# Side-chain swaps in a minibinder against a Pseudonocardia cupin

The target is a cupin type-2 domain-containing protein from Pseudonocardia.

Target sequence: MRVVNLSAAEAFESPGHSGVAPRWVQGGPRTPVDRFTVVLSHYEPGGQAEPAAQPAETVYVILSGRLTFESEGDRVPAGPRDTVHFAKGEVRSVTNEGDGPADMLVIRATS

Starting binder: LSEDFRRGYPYFAAIAKRFLRERGVPEEDWDYLAEKLIYALDTGNPAAVGLSEDDYEKLLAYFI

Backbone model:
């Protein structure tokens, strides 16, 4: 059993993102996992992830604030307690169109 | 390549080439090396194409 507090999560760099600060919750160098990783992403106002196809099945869990998800021309806002699922190979982009910060978890299969 | 990776291929290729460009790889090598990076992403097996685990982790960071 391993517990990680989100405030103590280790930061890393994520190219292809602007105004986004990701941190390892589970699956980083100090927190090895077998089947899925958990990242905390902090989005400043106007923060964005550029369009990318997902290399593995991914779920986003909104913790606070609001984020706009886009895939194949569909734009969907998500707020606290919403979850957003992407299959392997699906393209997504994410934008914080709000005036305040947003936090979300990124849960991704390891393969 | 899996069907899922074939569907998303232009997007995987764009990010793979961006990764190579940001590491100073000559553009003449991008097509060839991007195919290897995409294979590593699709299979979860960076070693099969000579990609280190550290570089694979950095590549994956583009997709968070």
């Amino acid at each position: 059993m391993r517990v990680v507090n989100l405030s103590a999560a280790e930061a890393f760099e994520s190219p292809g993102h602007s105004g986004v600060a990701p941190r390892w919750v589970q699956g980083g160098p100090r927190t090895p996992v077998d089947r899925f990783t958990v990242v905390l992403s902090h989005y400043e106002p106007g923060g964005q992830a550029e369009p990318a196809a997902q290399p593995a099945e991914t779920v986003y869990v909104i913790l606070s604030g609001r984020l706009t998800f886009e895939s194949e021309g569909d734009r969907v806002p998500a707020g606290p307690r919403d979850t957003v699922h992407f299959a392997k190979g699906e393209v997504r982009s994410v934008t914080n169109e709000g005036d305040g910060p947003a936090d979300m978890l990124v849960i991704r299969a390891t393969s | 390549l899996s069907e899922d990776f074939r569907r998303g291929y232009p997007y995987f290729a764009a990010i793979a080439k961006r990764f190579l460009r940001e590491r100073g790889v000559p553009e003449e090598d991008w097509d060839y090396l991007a195919e290897k990076l995409i294979y590593a992403l699709d299979t979860g097996n960076p070693a099969a194409v000579g990609l280190s685990e550290d570089d694979y982790e950095k590549l994956l960071a583009y997709f968070i």

All structures and effects of sequence changes described here are computed, not measured.

## Arg18 to Glu

Swapping the binder's Arg18 to Glu seems, in the prediction, to hurt binding relative to the starting design, our current lead. Arg18, on helix 1, forms a salt bridge with target Glu50. Glutamate cannot supply that positive charge, and the variant has no reliable placement on the target.

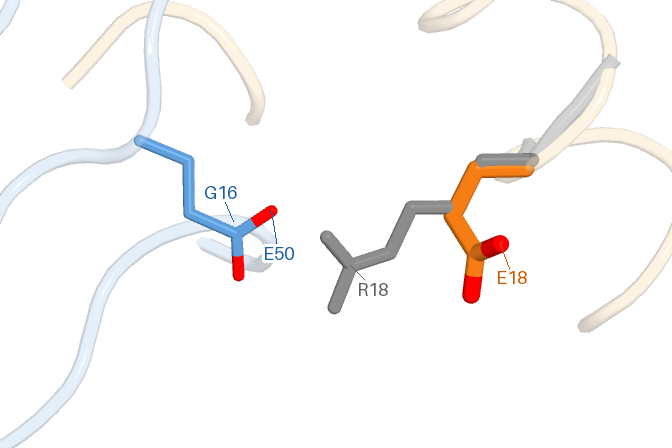
Arg18 to Glu, overlaid on the earlier pose, with the old side chain gray, the new one orange and target Gly16 and Glu50 blue. Dashes in these pictures mark polar contacts in a single prediction; the text follows the consensus of the predictions, so the two can differ.

## Arg7 to Tyr and Tyr62 to Phe

Relative to the current lead, Arg7 to Tyr with Tyr62 to Phe leaves predicted binding about the same. Position 7, on helix 1, makes no lasting target contact either way. On helix 3, Phe62 rests against target Pro15 as tyrosine does, so the hydroxyl looks dispensable. Neither swap is kept.

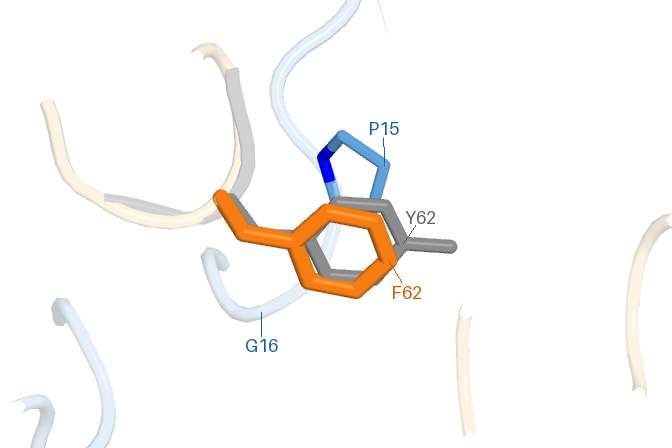
Tyr62 to Phe, with target Pro15 and Gly16.

## Phe12 to Leu and Ile64 to Val

Against the current lead, Phe12 to Leu with Ile64 to Val likely loses on predicted binding. The binder's Phe12, on helix 1, covers target Ala53, Gln54, Pro55 and Gly89. Its terminal Ile64 lies against the target's own Phe12 and Val39, with backbone hydrogen bonds to His17 and Arg92. Both swaps shrink a hydrophobic contact residue, but with no dependable pose we cannot apportion the loss.

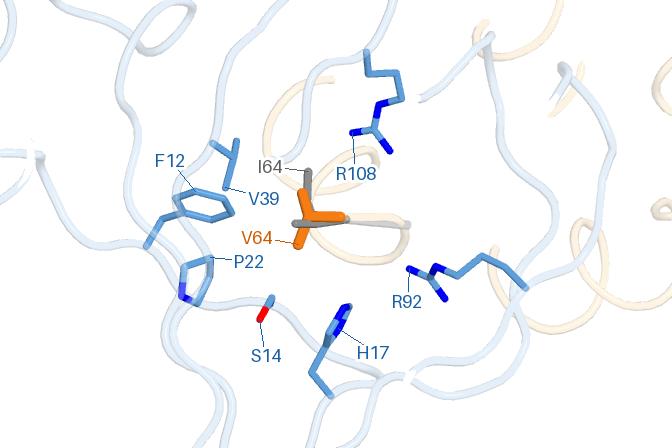
Ile64 to Val, with target Phe12, His17, Val39 and Arg92 among the surrounding residues.

## Asp4 to Tyr and Ile64 to Gln

With Asp4 to Tyr and Ile64 to Gln in place, modelled binding is far weaker than for the current lead. Asp4, on helix 1, sits against target Lys88, and tyrosine removes a negative charge there. Glutamine brings a polar amide to the hydrophobic patch at target Phe12 and Val39. Either could be costly, and the variant's position is uncertain.

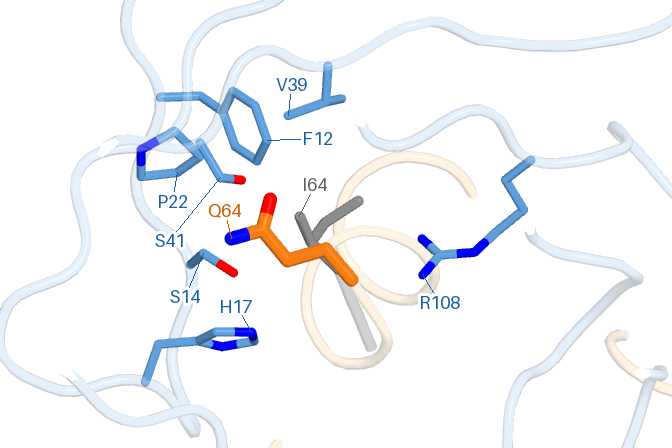
Ile64 to Gln, with target Phe12, His17, Val39 and Ser41 among its neighbors.

## Arg18 to Gln

The predicted interaction suffers badly when Arg18 goes to Gln, and no convincing complex emerges. Neutral and acidic replacements both give up the salt bridge to target Glu50, which suggests that the pairing matters. The contacts do not explain why glutamine fares worse than glutamate.

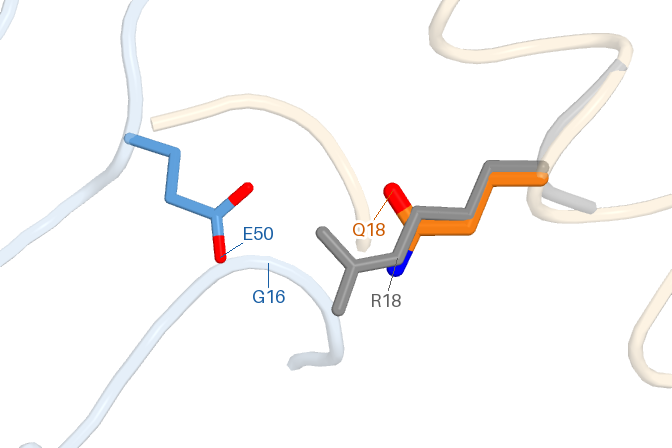
Arg18 to Gln, superimposed on the earlier pose, with target Gly16 and Glu50.

## Phe12 to Met

Changing the binder's Phe12 to Met seems to do little to predicted binding. Methionine holds target Ala53 and Pro55 but lets go of Gln54 and Gly89. Elsewhere, binder Asp4 trades target Lys88 for the like-charged Glu90, binder Phe5 leaves Pro55, and binder Arg7 gains a salt bridge to Glu72. A flexible hydrophobic chain can apparently stand in for the ring, but the current lead keeps Phe12.

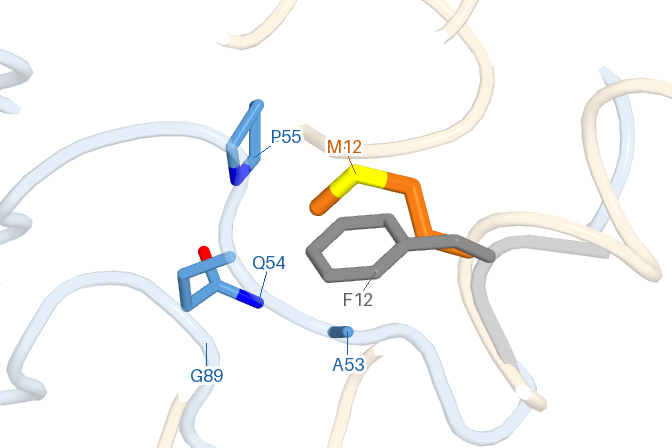
Binder Phe12 to Met, with target Ala53, Gln54, Pro55 and Gly89.

## Leu41 to Ala

Relative to the current lead, Leu41 to Ala makes the computed interaction weaker. Leu41 reaches from helix 2 to target Pro55, which the binder's Phe5, Phe12 and Phe63 also touch. A methyl group is probably too short to complete that hydrophobic cluster, though the variant's pose is too doubtful to confirm this.

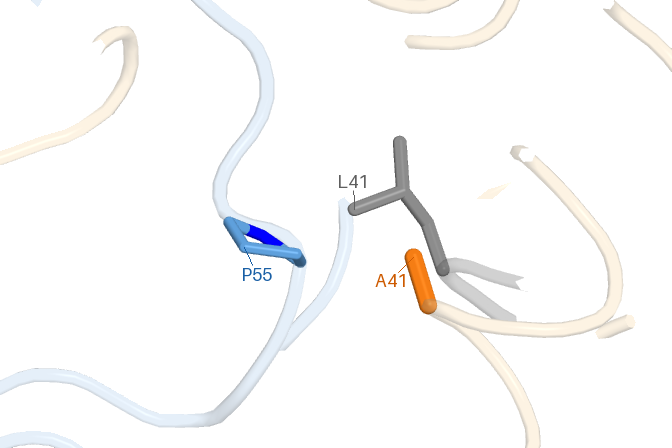
Leu41 to Ala, with target Pro55.

## Tyr62 to Phe and Phe63 to Asp

Against the current lead, Tyr62 to Phe with Phe63 to Asp is predicted to lose heavily, with no settled binding mode. Phe63, on helix 3, presses on target Pro55 while its backbone hydrogen-bonds to Arg92 and Arg108. Since Phe62 is tolerated in an earlier pair, suspicion falls on Asp63, which puts a charge where a ring meets proline.

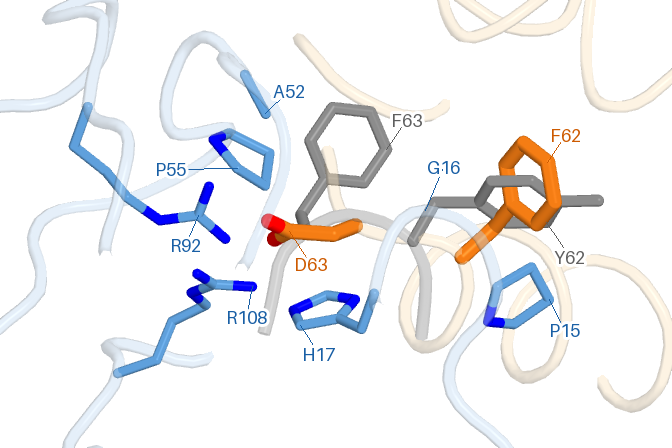
Tyr62 to Phe and Phe63 to Asp, laid onto the earlier pose, with target residues including Pro15, Pro55, Arg92 and Arg108.

## Leu41 to Val and Tyr62 to Trp

With Leu41 to Val and Tyr62 to Trp in place, expected binding roughly matches the current lead. Valine still reaches target Pro55, and the broader indole spans target Pro15 and Gly16. Binder Leu60 picks up Pro55 and Arg7 pairs with target Glu72, while the binder's Asp4, Phe5 and Ile64 lose their links to Lys88, Pro55 and His17, respectively. The gains and losses may cancel, and neither swap is retained.

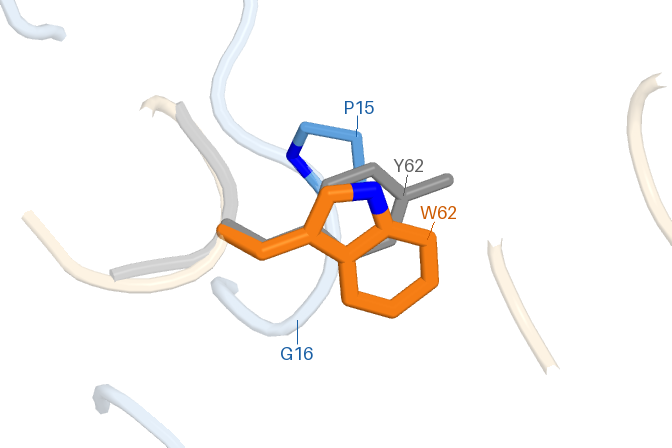
Tyr62 to Trp, with target Pro15 and Gly16.

## Gly8 to Pro

The modelled interaction benefits from Gly8 to Pro. Glycine, on helix 1, only grazes target Ala53 and Gly89, whereas the proline ring packs against both. Binder Tyr11 loses target Pro51 and binder Phe12 loses Gly89, but filling the gap seems to outweigh that. Proline may also stiffen the backbone. This design becomes the current lead.

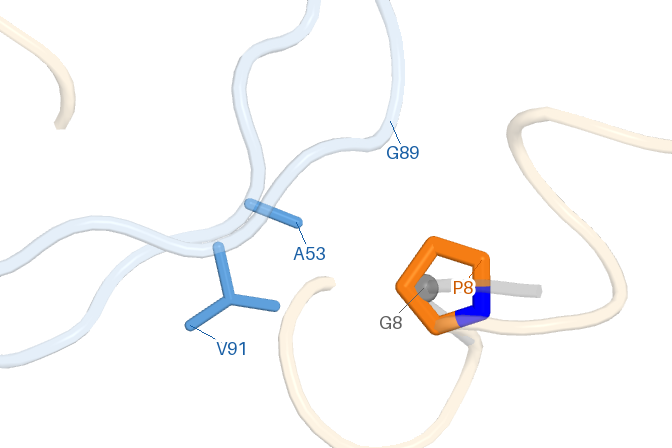
Gly8 to Pro, with target Ala53, Gly89 and Val91.

## Phe5 to Ile and Asn45 to Asp

Together, Phe5 to Ile and Asn45 to Asp seem to help predicted binding. On helix 1, Ile5 keeps phenylalanine's contact with target Lys88 but drops Pro55. Position 45, in a loop, has no persistent target contact before or after. The contacts do not account for the gain, and both swaps enter the current lead.

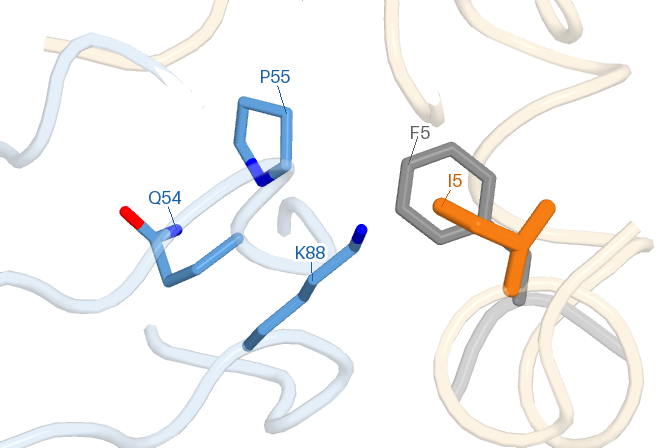
Phe5 to Ile, with target Gln54, Pro55 and Lys88.

## Asp29 to Tyr and Glu57 to Phe

Relative to the current lead, Asp29 to Tyr with Glu57 to Phe makes the predicted interaction stronger. Glu57, on helix 3, just brushes target Pro29, while phenylalanine settles against Trp24, Gly28 and Pro29, a surface well suited to an aromatic ring. Binder position 29, on helix 2, makes no steady contact either way. The new packing is a plausible cause, though neither swap is tested alone. Both are carried forward.

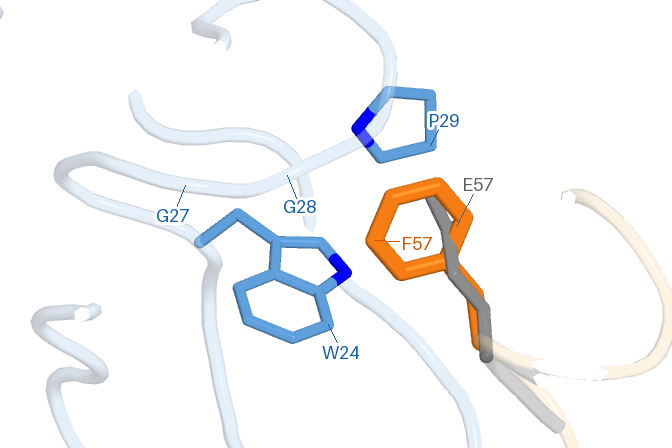
Glu57 to Phe, with target Trp24, Gly27, Gly28 and Pro29.

## Phe12 to Tyr and Tyr29 to Asp

Against the current lead, binder Phe12 to Tyr with Tyr29 to Asp likely loses by a wide margin in predicted binding. Yet Tyr12 keeps the packing on target Ala53, Gln54 and Pro55 and adds hydrogen bonds to the backbone of Gln54 and Gly89, while position 29 still has no stable contact. The contacts leave the loss unexplained. Burying the hydroxyl may be costly, or Tyr29 may matter indirectly.

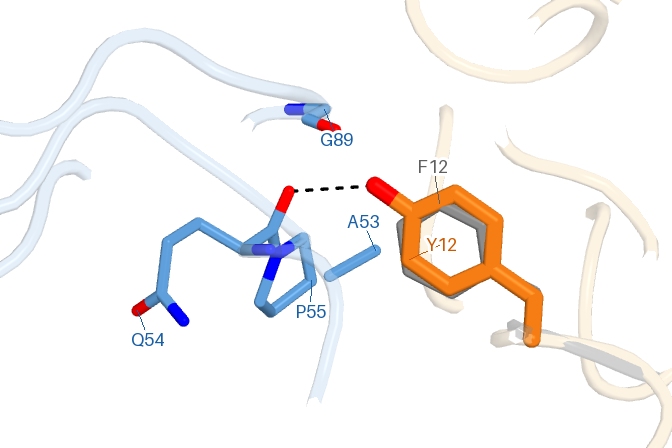
Binder Phe12 to Tyr, with target Ala53, Gln54, Pro55 and Gly89.

## Phe57 to Ile and Phe63 to Tyr

With Phe57 to Ile and Phe63 to Tyr in place, computed binding falls far below the current lead. Isoleucine removes the flat ring from target Trp24, Gly28 and Pro29, and tyrosine adds a hydroxyl to the ring against target Pro55. The variant cannot be placed reliably, and either swap could be responsible.

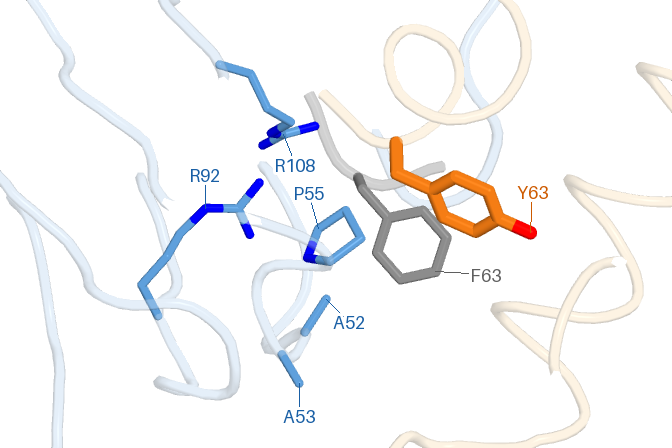
Phe63 to Tyr, with target Ala52, Ala53, Pro55, Arg92 and Arg108.

## Gly44 to Ser

The predicted interaction is essentially unaffected by Gly44 to Ser. This loop glycine skims target Thr110 and Ser111. Serine hydrogen-bonds to the Thr110 backbone and touches Ser111, while binder Phe57 loses target Gly28. A bond at the edge of the site may gain little over one to water, and Gly44 stays.

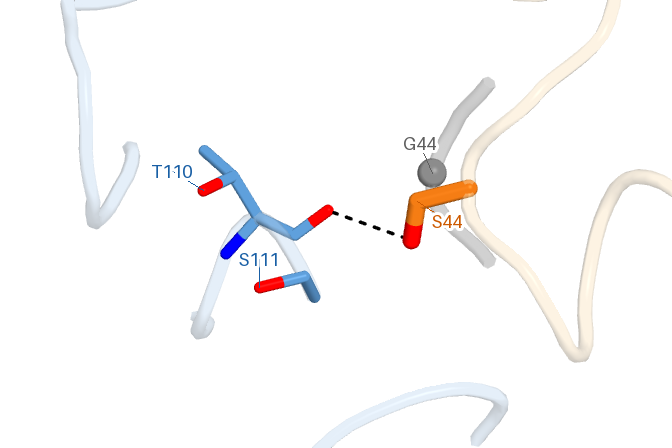
Gly44 to Ser, with target Thr110 and Ser111.

## Ala61 to Tyr

Changing Ala61 to Tyr seems to hurt predicted binding severely. The alanine, on helix 3, tucks against the target's Phe12. A much larger side chain probably crowds that target loop, though there is no trustworthy pose to show it.

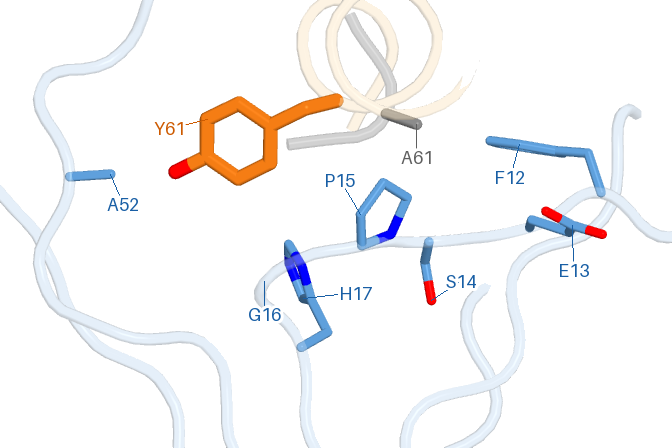
Ala61 to Tyr, with target Phe12 through His17 and Ala52.

## Phe12 to Arg and Leu41 to Ser

Relative to the current lead, binder Phe12 to Arg with Leu41 to Ser makes the modelled interaction far weaker and leaves the pose unresolved. Both original residues meet target Pro55. A charge and a small hydroxyl presumably suit that nonpolar ring poorly, although their effects cannot be separated.

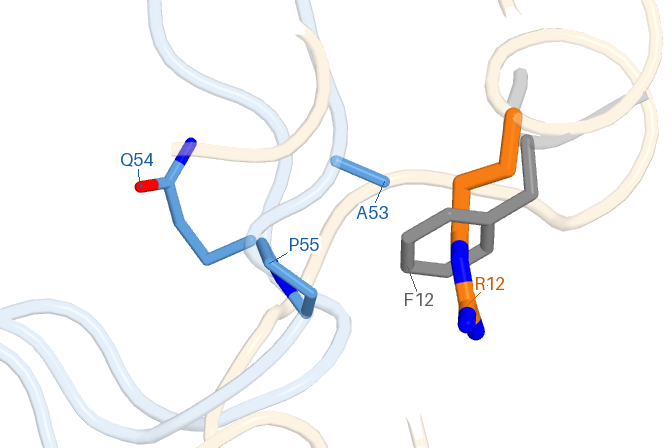
Binder Phe12 to Arg, overlaid on the earlier pose, with target Ala53, Gln54 and Pro55.

## The resulting binder and its site

The best design carries Phe5 to Ile, Gly8 to Pro, Asp29 to Tyr, Asn45 to Asp and Glu57 to Phe. It is predicted to bind far better than the start, with a confidently modelled interface.

Final binder: LSEDIRRPYPYFAAIAKRFLRERGVPEEYWDYLAEKLIYALDTGDPAAVGLSEDDYFKLLAYFI

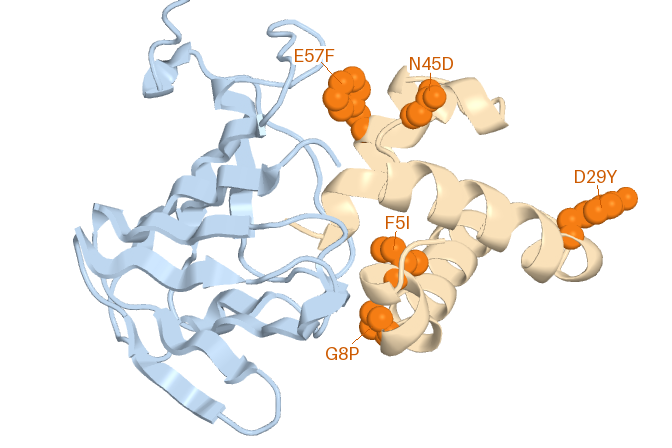
The final complex, with the target pale blue, the binder pale orange and the side chains changed from the start as orange spheres.

The predictions favor hydrophobic cover around target Ala53 and Pro55: proline at binder position 8, phenylalanine or methionine at 12, leucine or perhaps valine at 41, and phenylalanine at 63. On helix 3 they favor phenylalanine at 57 against target Trp24 and Pro29, a small residue at 61 and an aromatic at 62 over target Pro15, followed by Ile64 against target Phe12 and Val39.

Among polar contacts, Arg18 paired with target Glu50 has the clearest support. The binder's Asp42 salt bridge to Lys88 and the backbone bonds from positions 63 and 64 to target His17, Arg92 and Arg108 are present in the best design but not tested separately.

The predictions argue against losing the positive charge at 18, trimming 41 to alanine or putting a bulky ring at 61. Polar groups at 12, 41, 63 and 64 also look unfavorable, although each is tried only alongside another swap.